Target, bacterial ribonuclease H: MALIATNHLGLGKLQYLKFRTCLEKQLNFNHICLYTDGGSKGNPGPGSIAVIICNSDNAILHEYSECIGHCTNNQAEYKALIKGLDLSAKYTRRKVTCYSDSELLIKQMNGQYRLKNDELRKLFHHVLDLVRMYDEVVFQHVFRGNQRITRADQLVKQAHTGRHMNRVHVIP

Starting minibinder, 68 residues: MSTPEELMERLREKGYKVSEDGNIKVERPGKEDVFIEYNSSKKEFEIMLFGDDDEFASDVDEVMEILQ

Co-folded model of the target and the binder:
């Protein structure tokens, strides 16, 4: 994909160069692995999400967490997946494998369980819209013992205490 | 009166395998798994069924009836 940069924004020379440099940092991995976790304190209750993006060699590219307000646990899981797919676009347009320890979420995304809950249906359709940005998206369940899911869980817990994360890693 | 803990106990007494990982998961012999979420604000169980629409129940007895 070719980047088109123009100075139509009315930026000064230094600001324009910084803008160009930001656009040129978009990476082009063939395949990334996305790990998401979401949870609420109470059901419903204050929710938080975490996202970990890895390359195909399991090296961390991006760690993210935030508070998302009042929601159910299942809503938090969907919102984490939405945020993860949105952030993944910075690294690829090709293949994303999405991992979650929510067996229900994975089975719903794979068409095995239907959604009647109006709020979850809206989130489900938001995920489907984001999936269209990629050549291929795969949804796989992982158990809580998975290393990256354990890290995502820690980030969710830290976000609940007001300690948000947004860390982009430099790949050697 | 009705709690997620009471539901899980009743399901296990009936012989189902019950686990909890964000949702209550119920494994029944010869049937697909069921997922159940309790909403404490609505005091309501949401029952997610394989290949079918969700069901809602306000107490454990209703959940047991739906899962027959």
């Amino acid at each position: 994909m070719a980047l088109i940069a123009t100075n139509h924004l009315g930026l000064g020379k230094l600001q324009y160069l910084k803008f160009r440099t930001c656009l040129e940092k978009q990476l082009n991995f063939n395949h990334i692995c996305l790990y998401t976790d979401g949870g609420s304190k109470g059901n419903p209750g204050p929710g938080s999400i975490a996202v970990i993006i890895c390359n195909s060699d399991n090296a961390i590219l991006h760690e993210y967490s935030e508070c998302i307000g009042h929601c159910t646990n299942n809503q938090a899981e969907y919102k984490a997946l939405i945020k993860g797919l949105d952030l993944s676009a910075k690294y690829t347009r090709r293949k994303v494998t999405c991992y979650s320890d929510s067996e229900l979420l994975i089975k719903q995304m794979n068409g095995q369980y239907r959604l009647k809950n109006d709020e979850l249906r809206k989130l489900f359709h938001h995920v489907l819209d984001l999936v269209r940005m990629y050549d291929e998206v795969v949804f796989q369940h992982v158990f809580r013992g998975n290393q990256r899911i354990t890290r995502a869980d820690q980030l969710v817990k830290q976000a609940h205490t007001g300690r948000h994360m947004n860390r982009v890693h430099v790949i050697p | 009166m009705s709690t997620p803990e009471e539901l899980m106990e009743r399901l296990r007494e009936k012989g189902y395998k019950v686990s909890e990982d964000g949702n209550i998961k119920v494994e029944r012999p010869g049937k697909e798994d069921v997922f159940i979420e309790y909403n404490s604000s609505k005091k309501e169980f949401e029952i997610m069924l394989f290949g079918d629409d969700d069901e809602f129940a306000s107490d454990v007895d209703e959940v047991m009836e739906i899962l027959q």

At the site, the binder's Phe35 lay against the target's helical residues Glu103, Leu104 and Lys107 and against Tyr113. On one side, binder residues 50 to 54 followed the target loop from Gln112 to Asn117; on the other, polar binder residues met the target's Asn43 and Asn74. All structures and binding outcomes here were computed by modelling each variant's interface, and none was measured.

## Variant 1: E32L

The binder's Glu32, in a loop, only grazed the target's Tyr113. Changing it to leucine was predicted to impair binding. Leu32 found no lasting contact, and hydrogen bonds from the binder's Gly51 and Asp54 to the target backbone disappeared, suggesting an indirect cost.

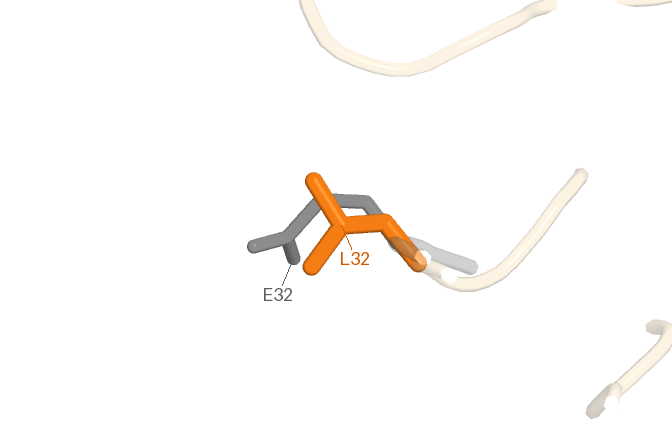
E32L, with the old side chain gray and the new one orange; target residues, blue in other close-ups, are too distant to be drawn. Each close-up shows one of several predicted models, with close polar atoms joined by dashes; only those that persist from model to model count as bonds in the text.

## Variant 2: D33N

Binder loop residue Asp33 formed a salt bridge with the target's Lys107 and a backbone hydrogen bond to Tyr113, while sitting near the negative Glu103. Asparagine was predicted to be neutral, and was not kept. The backbone bond survived, and losing an attraction and a repulsion together may have balanced out.

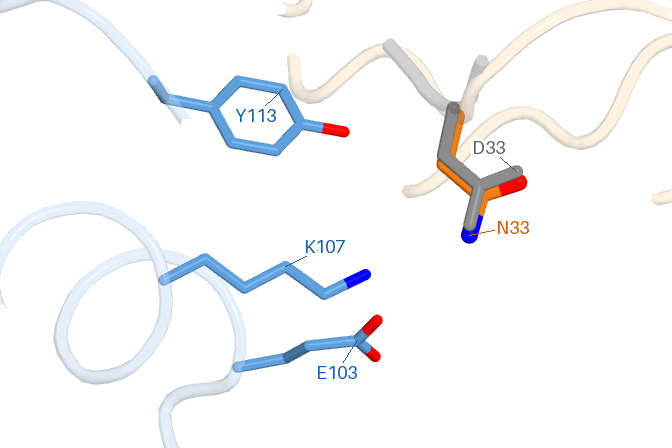
D33N with the target's Glu103, Lys107 and Tyr113.

## Variant 3: F35E

Phe35, on the binder's third strand, rested against the target's Glu103, Leu104, Lys107 and Tyr113. Glutamate here was predicted to be severely deleterious. The binder could no longer be placed with confidence, probably because a charge had replaced the ring covering a largely nonpolar patch.

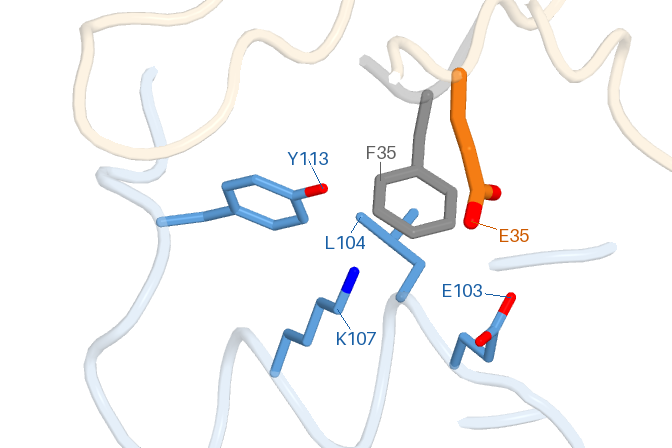
F35E with the target's Glu103, Leu104, Lys107 and Tyr113.

## Variant 4: K25R

On the binder's second strand, Lys25 lay along the target's Glu103 and formed a salt bridge with it. Arginine was predicted to impair binding. It kept both interactions but brought its charge near the target's Lys107, a plausible source of repulsion.

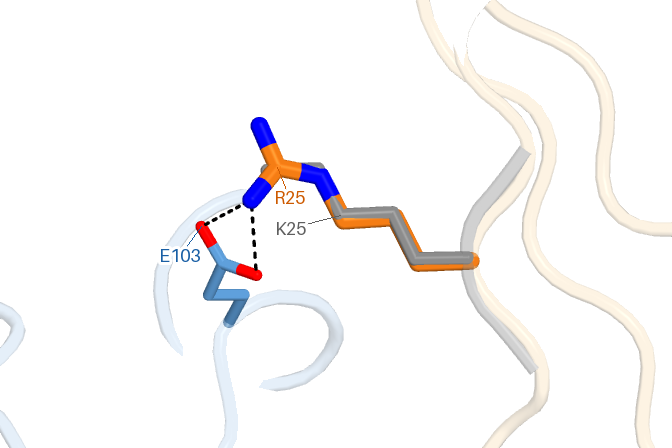
K25R beside the target's Glu103.

## Variant 5: G51F

Gly51, in a binder loop, shared a backbone-to-backbone hydrogen bond with the target's Gln112. The prediction for phenylalanine was deleterious. Phe51 touched the target's Gly111 and Gln112 but lost that bond, so the added packing apparently could not replace a close backbone fit.

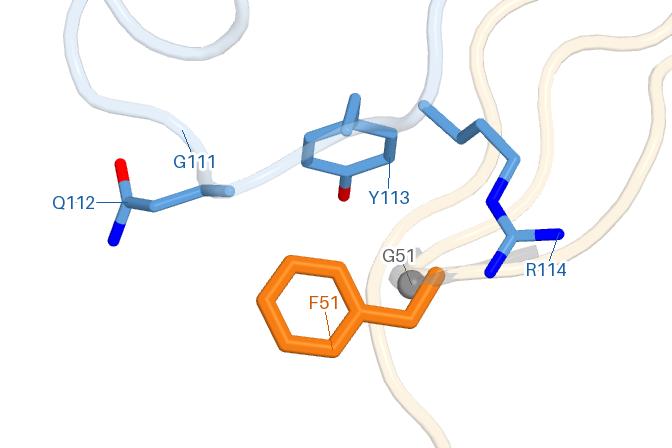
G51F with target residues Gly111 to Arg114.

## Variant 6: D54I

The binder's loop residue Asp54 leaned on the target's Lys116 and hydrogen-bonded to its backbone. Isoleucine was predicted to impair binding greatly. It still touched Lys116, but a hydrocarbon side chain cannot accept a hydrogen bond, which likely left the loop poorly anchored.

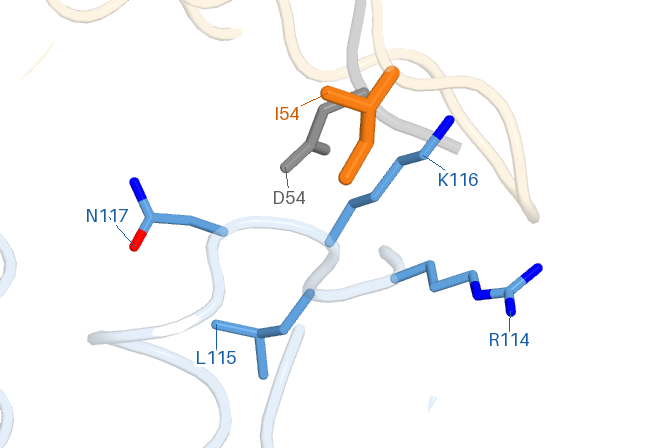
D54I with target residues Arg114 to Asn117.

## Variant 7: M48E

Met48 reached from the binder's fourth strand to the target's Leu104. This change was predicted to be deleterious. Glu48 maintained the contact, so the penalty may have come from holding a carboxylate against a hydrophobic side chain.

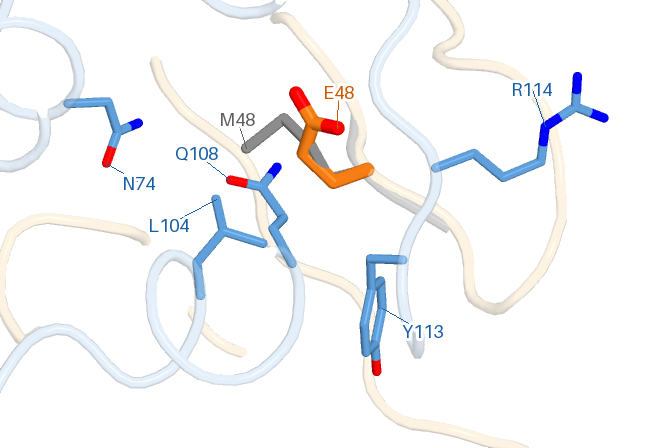
M48E with nearby target residues, including Leu104 and Tyr113.

## Variant 8: D52Q

In the binder's loop, Asp52 made only marginal contact with the target's Arg114. Glutamine was predicted to improve binding, and D52Q entered the parent sequence. Gln52 itself remained marginal, but the neighboring Gly51 gained a backbone hydrogen bond to Arg114, perhaps because the loop settled differently. The binder's Glu37 also gained a bond to the backbone of the target's Asn74, although that had appeared in unhelpful variants too.

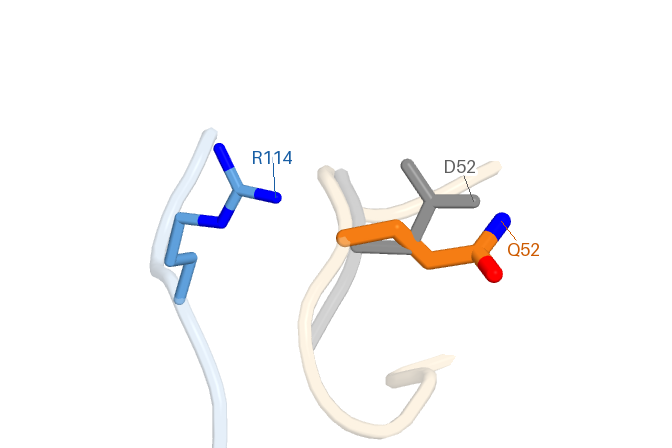
D52Q beside the target's Arg114.

## Variant 9: V34M

Val34, on the binder's third strand, had no persistent contact with the target. Methionine was predicted to impair binding relative to the new parent sequence. It made no steady contact either, leaving the result unexplained by the interface; valine's preference for strands may have mattered.

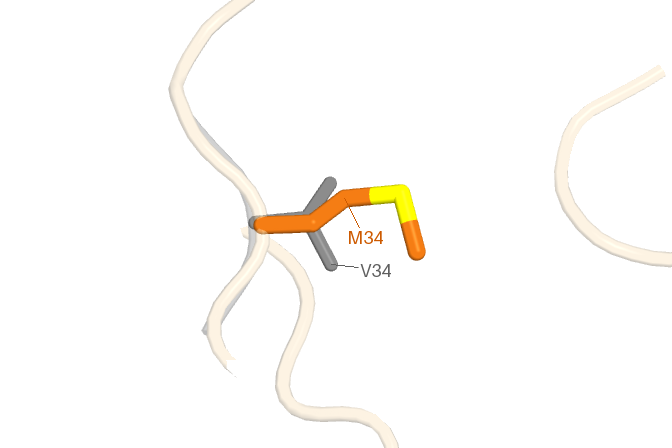
V34M, with no target residue near enough to draw.

## Variant 10: K25L

This change replaced the binder lysine paired with the target's Glu103. Its predicted effect was deleterious. Leu25 scarcely reached Glu103 and could form no salt bridge. Together with K25R, this suggested that both the positive charge and its placement mattered.

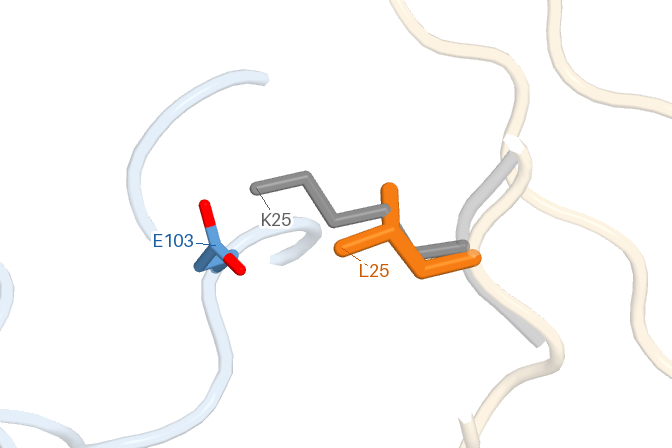
K25L beside the target's Glu103.

## Variant 11: D54Y

Tyrosine took the place of the binder's Asp54, which bonded to the backbone of the target's Lys116. It was predicted to impair binding. Tyr54 spread over the target's Leu115, Lys116 and Asn117 and hydrogen-bonded to Gln108. Like isoleucine, however, it gave up the backbone bond, which seemed worth more than the wider contact.

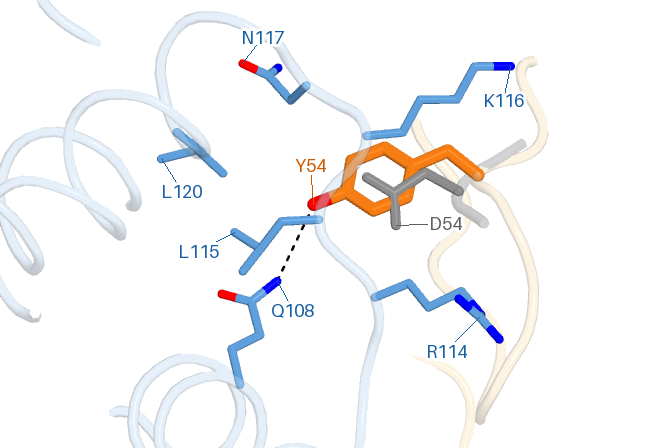
D54Y with the target's Gln108, Arg114 to Asn117, and Leu120.

## Variant 12: L49W

Binder loop residue Leu49 just brushed the target's Tyr113. Tryptophan was predicted to be deleterious. It made only glancing contact with Tyr113 and Arg114, and the contacts offered no clear cause for the decline.

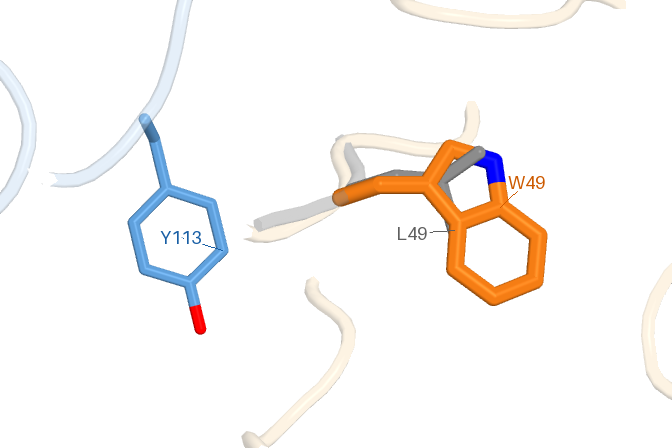
L49W near the target's Tyr113.

## Variant 13: F50Y

Phe50, next along the binder loop, lay against the target's Gln112 and Tyr113. Adding a hydroxyl was predicted to leave binding about the same, so the parent sequence kept phenylalanine. Tyr50 had the same partners, suggesting that the ring did the work.

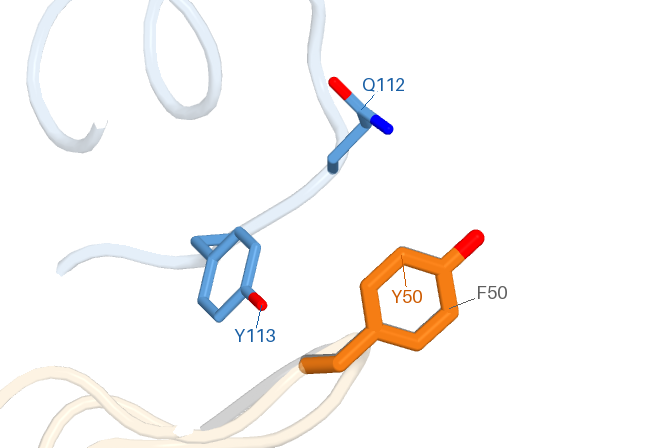
F50Y with the target's Gln112 and Tyr113.

## Variant 14: D21N

In the parent sequence, loop residue Asp21 formed a salt bridge with the target's Arg144 but also sat near its Asp101. The change was predicted to be neutral and was not carried forward. Asn21 touched Arg144 and hydrogen-bonded to it and to the Asp101 backbone, while the binder's Gly51 lost its bond to the target's Arg114. Gains and losses probably cancelled.

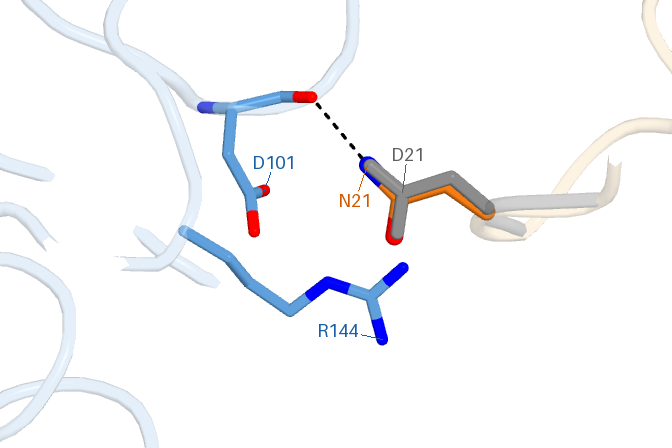
D21N with the target's Asp101 and Arg144.

## Variant 15: M48A

The binder's Met48, in contact with the target's Leu104, was shortened to alanine. This was predicted to be beneficial, and M48A joined D52Q in the parent sequence. Ala48 still reached Leu104, and the binder's Phe56 now met the target's Lys116. A small nonpolar residue may have allowed closer seating without the charge that glutamate had brought.

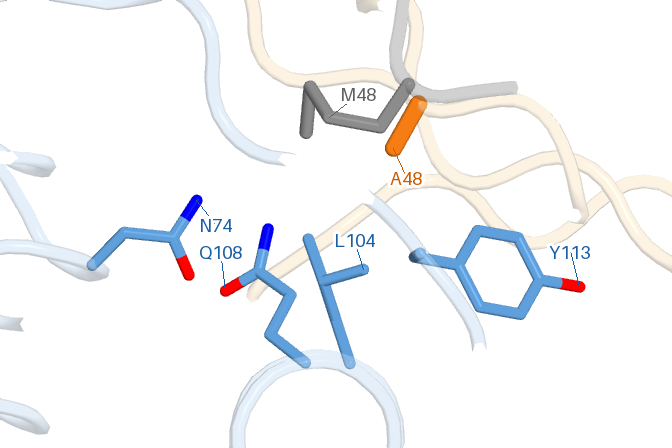
M48A with the target's Asn74, Leu104, Gln108 and Tyr113.

## Variant 16: T3P

Thr3, in the binder's first helix, had no stable contact with the target. Proline had a neutral predicted effect and was not retained. It too stayed off the interface. The binder's Glu46 lost its packing against the target's Asn117, at no evident cost.

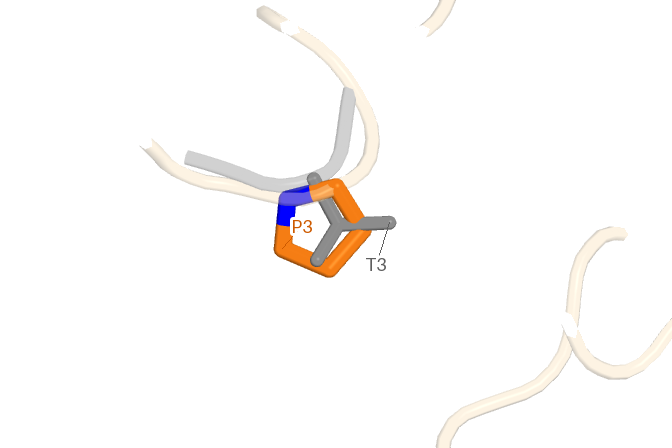
T3P, with no target residue within drawing range.

## Variant 17: E46D

Glu46, on the binder's fourth strand, lay against the target's Asn117 and hydrogen-bonded to it. The shorter aspartate was predicted to improve binding and was kept. Asp46 retained only the hydrogen bond, but other binder residues gained contacts: Gln52 paired backbone to backbone with the target's Arg114, Asp54 bonded to the Asn117 backbone, and Phe56 reached Asn117. Shortening the side chain probably let this target loop draw closer, outweighing lost packing between the binder's Asp21 and the target's Arg144.

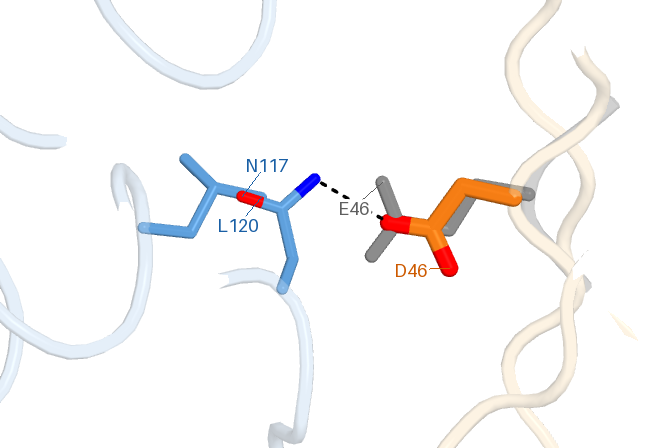
E46D with the target's Asn117 and Leu120.

## Final design

The best design combined D52Q, M48A and E46D. It was predicted to bind far better than the starting design, with a confidently modelled interface.

Final sequence: MSTPEELMERLREKGYKVSEDGNIKVERPGKEDVFIEYNSSKKEFDIALFGQDDEFASDVDEVMEILQ

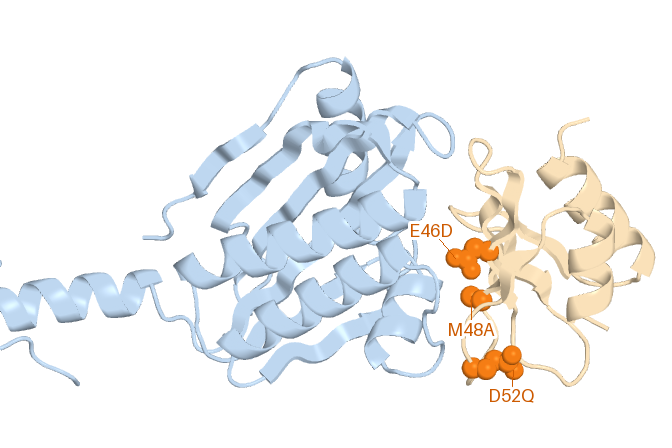
The final complex, with the target pale blue, the binder pale orange and the side chains changed by E46D, M48A and D52Q as orange spheres.

## What this target wants

The predictions favored a nonpolar center: the binder's Phe35 against the target's Leu104 and Tyr113, an aromatic ring at position 50, and a small alanine at 48. Around it, they favored lysine at 25 for the target's Glu103. Binder residues Asn23, Glu37, Tyr38 and Ser40 supplied hydrogen bonds to the target's Asn43 or Asn74 in both the first and final models, but were never varied.

Each predicted gain came with new contacts to the target's Gln112 to Asn117 loop, often to its backbone. There the favored binder residues were a short aspartate at 46, glycine at 51, glutamine at 52 and a hydrogen-bond-accepting aspartate at 54.

The predictions disfavored glutamate at binder positions 35 and 48, bulkier residues at 49, 51 and 54, and arginine or leucine at 25. Even E32L and V34M, with little or no target contact, carried a predicted cost, while neutralizing Asp21 or Asp33, each near both a positive and a negative target residue, offered no clear benefit.